# Substitutions in a minibinder against an MqsA family antitoxin

An arginine sits on a strand of the target, a type II toxin-antitoxin system MqsA family antitoxin from Cyanophyceae, offering both a positive charge and a long flank for other side chains to lie against. A 91-residue minibinder was varied against this site. Every structure and binding outcome here came from computation, with nothing measured.

Target: MVCHYCRKEGVQNRRITRTYGKGEDLLVIENIPVVSCPNCGERYLTAATLHEIERIKLQRKTLAVERLVEVASFPL

Starting binder: GTRTATVYVDLVDAKAENDDDAETMIFEMIADDGKITMTQLSPSADAGPSRRATAVIAGEDGNETAFKIPPSELPNIRAVDVRDFREFLAQ

Structure prediction before any mutation:
Amino acid sequence: MVCHYCRKEGVQNRRITRTYGKGEDLLVIENIPVVSCPNCGERYLTAATLHEIERIKLQRKTLAVERLVEVASFPL
Amino acid sequence: GTRTATVYVDLVDAKAENDDDAETMIFEMIADDGKITMTQLSPSADAGPSRRATAVIAGEDGNETAFKIPPSELPNIRAVDVRDFREFLAQ
């Protein structure tokens, strides 16, 4: 429970959503745990979290749920 | 002896607060008699100049260290500074 940067206690847990890839290969991962340190202001993902993200990316056909997404675009 | 570590490189869009277009790269580093060998365990990803990168290094002892990768080192992700990790392992 210490900050990976400043080594002080009191880090907070938050949840974020990220996207990986683009277009037809887009993957959305929700509820990713993020560590936030109020002492030094750094935010980071732990090794365990980054490992799980990679597992999800590799096994996305099994772990992810397909959803239809509306896409709008300005002309180029 | 032989020591190993896993390095997770967390890449996010530097201008976005929403972490769009993220990437993760994973490397295994093996230190054997002072010689470091690095093997990429994940598919390659290009780190564009607009990305922020953090290295999270997990040793076999469960210790984790995080540090930021300077933007000037991102255009070639395989140039992640192994010397900093190597120095950490040697101490």
């Amino acid at each position: 429970m210490v900050c990976h940067y400043c080594r002080k206690e009191g880090v907070q847990n938050r949840r974020i959503t990220r996207t990986y890839g683009k277009g037809e290969d887009l993957l959305v991962i929700e509820n990713i745990p993020v560590v936030s340190c109020p002492n030094c202001g750094e935010r980071y993902l732990t090794a365990a979290t980054l490992h799980e993200i990679e597992r999800i990316k590799l096994q996305r056909k099994t772990l992810a749920v397909e959803r239809l997404v509306e896409v709008a675009s300005f002309p180029l | 002896g032989t020591r190993t570590a896993t390095v997770y490189v967390d890449l996010v869009d530097a201008k976005a607060e929403n972490d769009d277009d993220a990437e993760t790269m994973i490397f295994e580093m093996i230190a054997d008699d002072g010689k470091i060998t690095m093997t990429q365990l994940s598919p390659s990803a290009d780190a564009g100049p607009s990305r922020r990168a953090t290295a999270v290094i997990a040793g076999e002892d469960g210790n984790e260290t995080a540090f930021k990768i300077p933007p000037s080192e991102l255009p070639n992700i395989r140039a992640v500074d192994v010397r900093d990790f190597r120095e950490f392992l040697a101490q």

At the start, binder D10 and D19 formed salt bridges with that arginine, R18, while binder D21 and A22 made backbone hydrogen bonds with target T19. Binder Y8 lay against A47, L50 and H51 on a target helix, and binder E64, A66 and K68 covered target H4, Y5 and E42. Each mutant was compared with the parent sequence, the best design up to that point. All substitutions were in the binder.

## D20→L/D21→Y

D20→L/D21→Y was predicted to weaken binding. In the binder's loop, D21 had hydrogen-bonded to target T19 and formed a salt bridge with target K22. The uncharged tyrosine only grazed T19. L20 took over the backbone bonding, which apparently did not compensate, and the mutant was set aside.

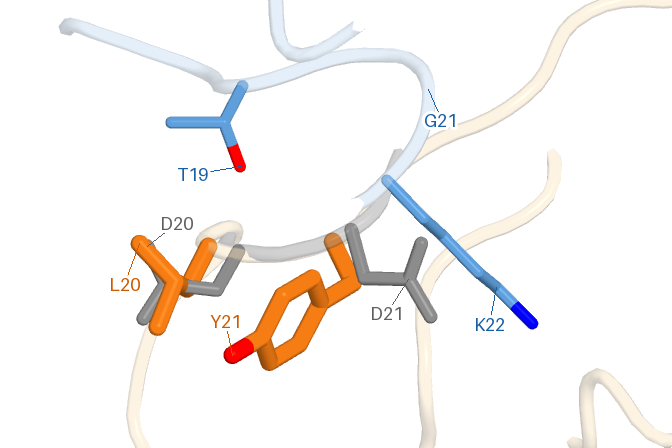
D20→L/D21→Y near target T19, G21 and K22, with old side chains gray, new ones orange and target residues blue. In every panel, a dashed line is a polar contact in that particular model; a bond that most other predictions lack is treated as absent in the text.

## Y8→H/E23→Q

With the binder carrying Y8→H/E23→Q, its predicted affinity fell. On the first strand, the smaller histidine still met target L50 and H51 but lost tyrosine's contact with A47 and hydrogen bond to H51. On the second strand, neutral Q23 gave up the salt bridge to target K57. Either loss could have mattered.

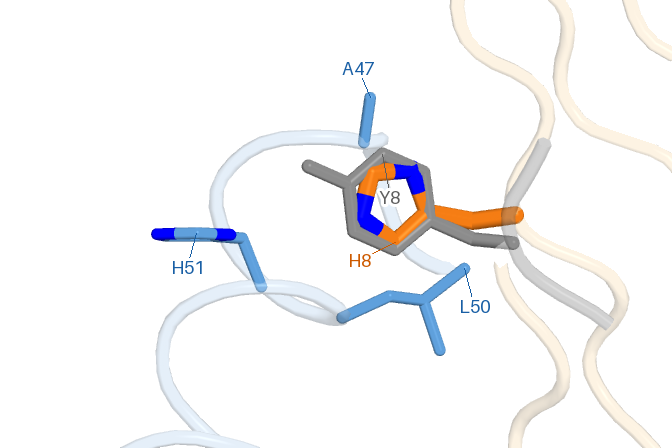
Y8→H beside target A47, L50 and H51.

## T24→I/E64→L

What T24→I/E64→L produced was much weaker predicted binding, and the complex could not be modelled reliably. Both substitutions made polar strand positions hydrophobic. T24 had lightly brushed the target around E54 and K57, while E64 had hydrogen-bonded to target H4 and the backbone of A47. A leucine side chain cannot make such bonds, a plausible cause.

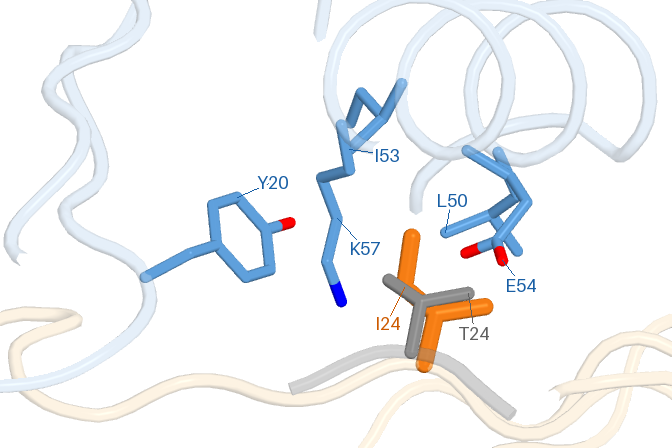
T24→I with target Y20, L50, I53, E54 and K57.

## A14→K/A58→L

A14→K/A58→L improved predicted binding. On the fourth strand, alanine had hardly reached target A47, whereas leucine settled against it, a natural nonpolar pairing. Binder R86 also gained contact with the target's own L58. Loop position 14 had no lasting target contact either way, so the leucine seemed the likelier contributor, though it was not tested alone. This mutant became the parent sequence.

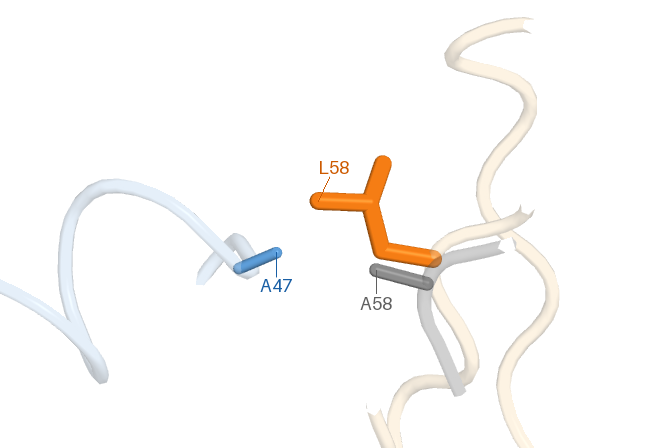
A58→L next to target A47.

## D21→Q/L58→W

D21→Q/L58→W lowered the computed affinity. Glutamine preserved the backbone bonds to target T19 but lost the contact and salt bridge with target K22. Tryptophan met target A47 as leucine had, finding no new partner for its bulk. Binder E23 and T24 also lost their bonds to target K57, so the cost may have been spread across the interface.

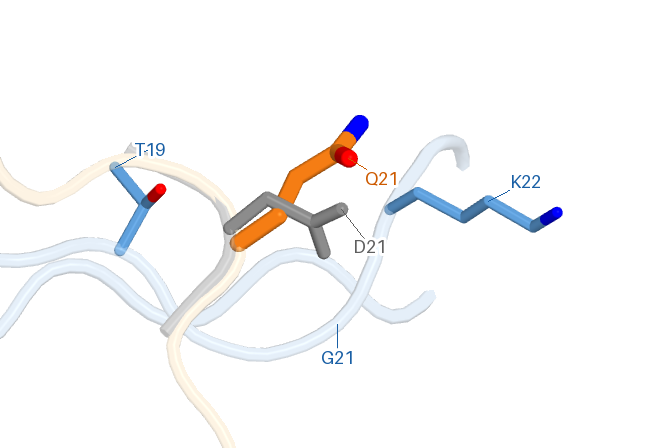
D21→Q beside target T19, G21 and K22.

## D21→E/L89→I

The result of D21→E/L89→I was far weaker modelled binding. Glutamate retained the charge and the backbone bonds to target T19, yet lost target K22, suggesting that this salt bridge depended on side-chain length. Near the binder's C-terminus, L89 had rested against target H51, E54, R55 and L58. Isoleucine, which branches closer to the backbone, held none of these contacts.

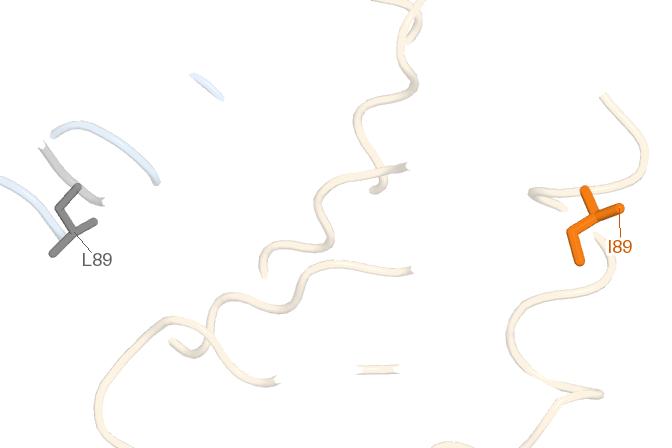
L89→I, with the old binder laid onto the new pose and no target residue close enough to draw.

## V12→M/L58→F

V12→M/L58→F was predicted to weaken binding sharply. On the first strand, methionine lay against target R18, which valine had only skimmed, and phenylalanine kept the contact with target A47. Binder T24 lost its hydrogen bond to target K57, but the contacts did not explain so large a drop.

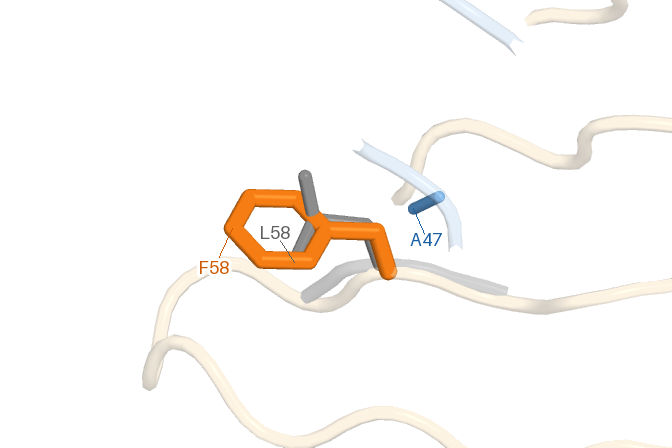
L58→F next to target A47.

## A22→K/R86→M

When the binder carried A22→K/R86→M, its predicted affinity fell steeply, and no dependable binding arrangement emerged. A22 had sat against target Y20, its backbone bonded to T19. Lysine may have been too long for that spot, and it brought positive charge near target R18. Methionine meanwhile replaced the loop arginine that had touched target L58.

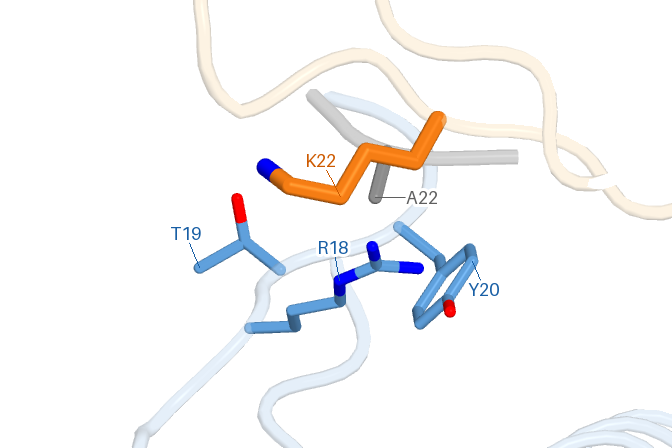
A22→K with target R18, T19 and Y20.

## A22→I/R86→I

What A22→I/R86→I gave was also much weaker predicted binding, again with the binder's placement uncertain. Isoleucine is uncharged, so repulsion could not explain both mutants. Crowding beside target T19 and Y20 would fit both, but so would the loss of binder R86.

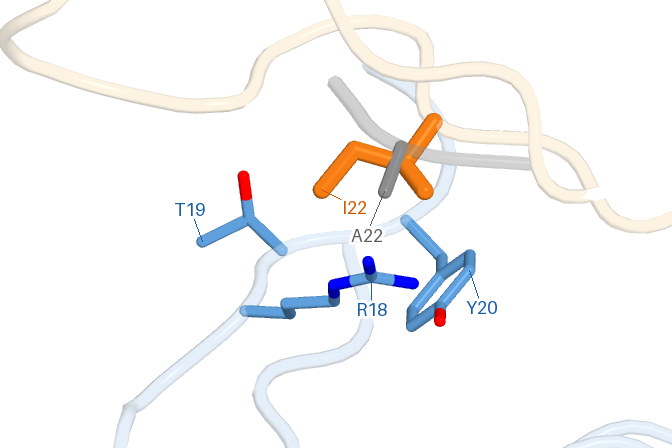
A22→I with target R18, T19 and Y20.

## D19→K/L89→P

D19→K/L89→P weakened computed binding. The charge reversal in the binder's loop kept a backbone bond to target T19 but removed the contact and salt bridge with target R18, as expected between positive side chains. Proline, like isoleucine earlier, lost the hold that L89 had on the target helix. Both changes probably contributed.

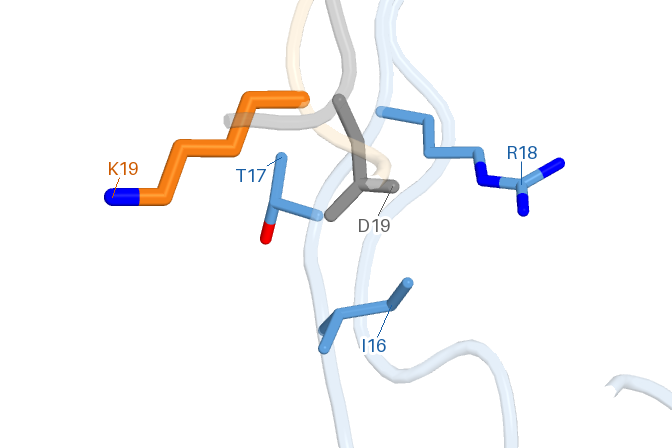
D19→K near target I16, T17 and R18.

## V56→A/F67→Y

With V56→A/F67→Y in the binder, predicted affinity rose. On the fourth strand, alanine kept valine's contact with target A47 but gave up L50. On the fifth, tyrosine only skimmed target Y5, as phenylalanine had. Nearby, binder E64 gained contact with target T46, and binder A66 formed a backbone hydrogen bond with target H4. The smaller side chain may have let these strands settle closer. The mutant became the parent sequence.

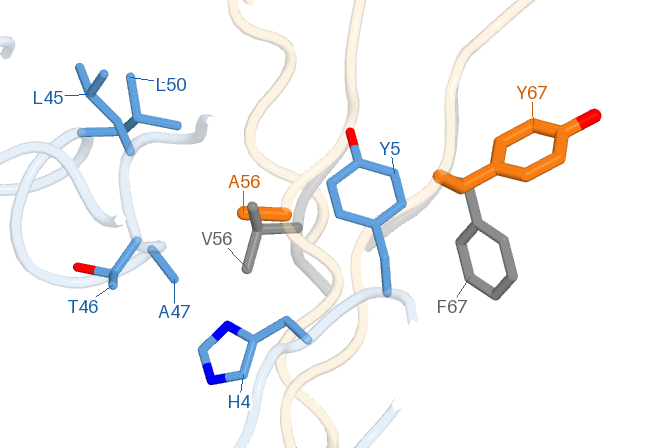
V56→A/F67→Y with target H4, Y5, L45, T46, A47 and L50.

## S50→D/A79→E

S50→D/A79→E yielded tighter modelled binding. Neither position, one in a loop and one in the binder's helix, held on to the target before or after. Binder D21 gained a hydrogen bond to the backbone of target G21, while binder I26 lost contact with target E54. The added negative charge might have acted indirectly, but the contacts left the gain unexplained. Both substitutions joined the parent sequence.

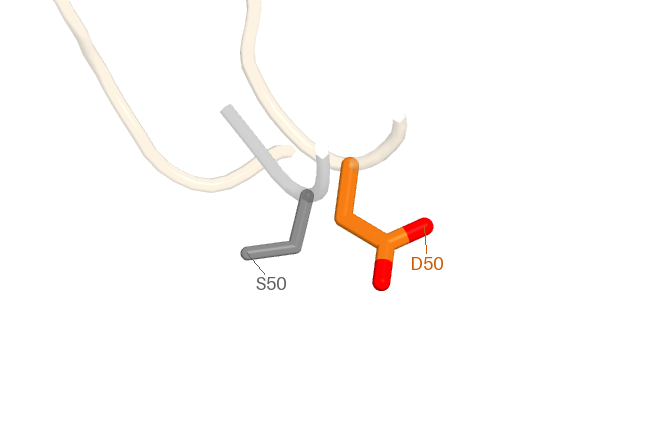
S50→D, with no target residue near enough to draw.

## A56→V/Y67→G

A56→V/Y67→G was predicted to weaken binding. Restoring valine recovered the contact with target L50, but binder E64 lost target T46, consistent with the idea that alanine allowed a closer fit. Glycine still grazed target Y5, though its flexibility tends to destabilize strands. Binder D21 formed its salt bridge with target K22 again, which the parent sequence by then lacked, so that bridge was no guarantee of improvement.

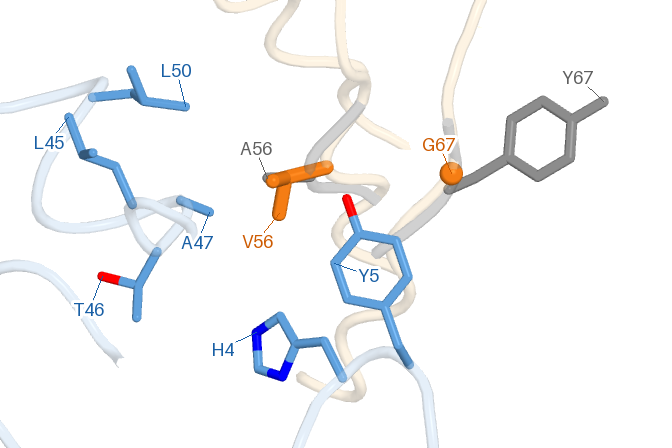
A56→V/Y67→G with target H4, Y5, L45, T46, A47 and L50.

## N18→R/A22→L

Once the binder carried N18→R/A22→L, its computed affinity dropped sharply. The binder's new arginine only brushed target T19, where asparagine had brushed T17 and R18. Leucine added target Y20 to alanine's contact with target R18, but neighboring binder D21 lost hydrogen bonds to the backbones of target T19 and G21. A larger residue at position 22 had now fared badly even with binder R86 intact, strengthening the case for crowding.

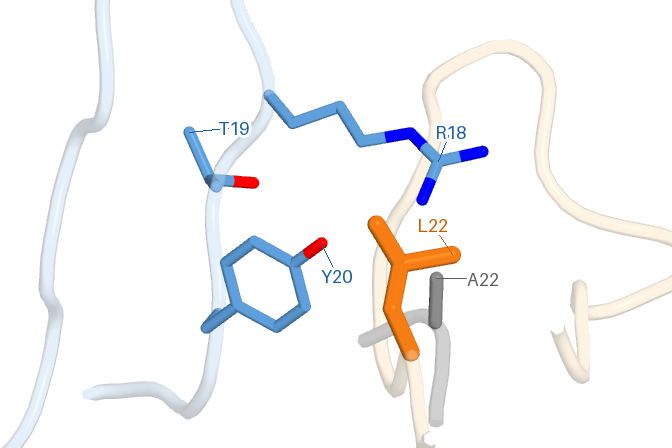
A22→L beside target R18, T19 and Y20.

## L58→R/Y67→F

What L58→R/Y67→F produced was far weaker predicted binding. Arginine still met target A47, but placed a charge against a nonpolar partner. Phenylalanine skimmed target Y5 as tyrosine had, while binder D20 and E64 lost hydrogen bonds to target T19 and R7, respectively. Since tryptophan and phenylalanine at position 58 had also accompanied declines, leucine may have been about the right size.

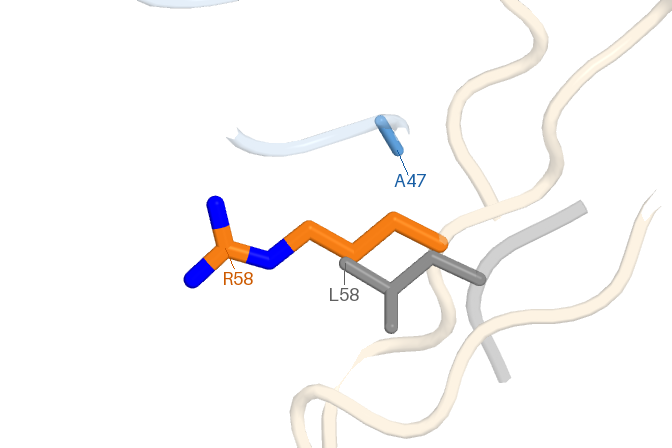
L58→R next to target A47.

## Y8→D/A66→V

Y8→D/A66→V greatly weakened predicted binding and left no trustworthy model of the complex. Aspartate replaced the ring covering target A47, L50 and H51 with a short, charged group, departing further from tyrosine than histidine had. Valine added bulk where A66 had nestled against target H4 and Y5. Either could have disrupted the fit.

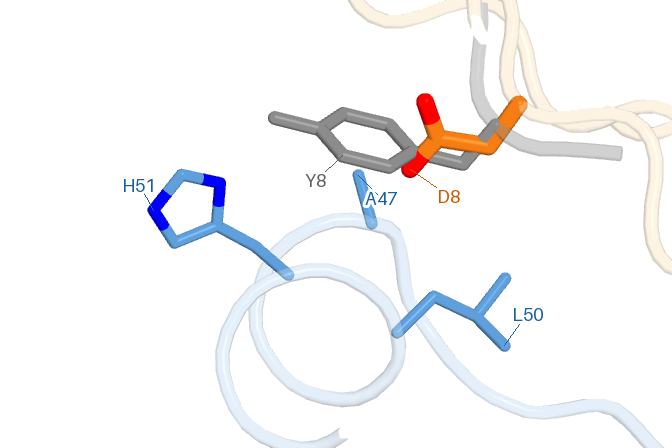
Y8→D, with the mutant laid onto the earlier design's pose beside target A47, L50 and H51.

## The best design

The best design carried A14→K/S50→D/V56→A/A58→L/F67→Y/A79→E. It was predicted to bind far better than the starting binder, and its interface was modelled with confidence.

Final binder: GTRTATVYVDLVDKKAENDDDAETMIFEMIADDGKITMTQLSPSADAGPDRRATAAILGEDGNETAYKIPPSELPNIREVDVRDFREFLAQ

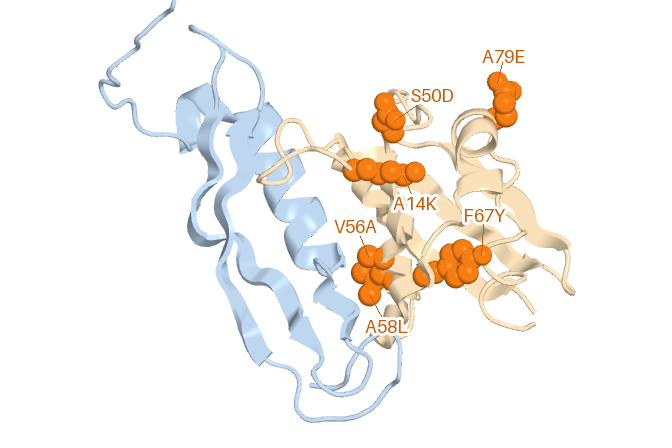
The whole final complex, with the target pale blue, the binder pale orange and side chains that differ from the start as orange spheres.

## What this target wants from a binder

Substitutions were always paired, so preferences at single positions remained inferences. At the target helix, the predictions favored binder Y8 across A47, L50 and H51, with small A56 and medium-sized, nonpolar L58 against A47. Polar binder T24 added a hydrogen bond to target E54.

Along the target strand, they favored acidic binder D10 and D19 facing R18, followed by D20 and D21 hydrogen-bonding to T19 and a small alanine at position 22. Around target H4 and Y5, they favored binder E64 for its hydrogen bonds and compact A66 for close backbone pairing, with Y67 alongside and binder K68 forming a salt bridge to target E42.

The predictions disfavored losing the tyrosine at binder position 8, placing positive charge opposite target R18, enlarging position 22, and putting an aromatic ring or arginine at position 58. Replacing binder D21, E64, R86 or L89 also accompanied weaker predicted binding. An added contact was not enough by itself, and the favored designs were those that preserved the central ring, the salt bridges to target R18 and backbone pairing together.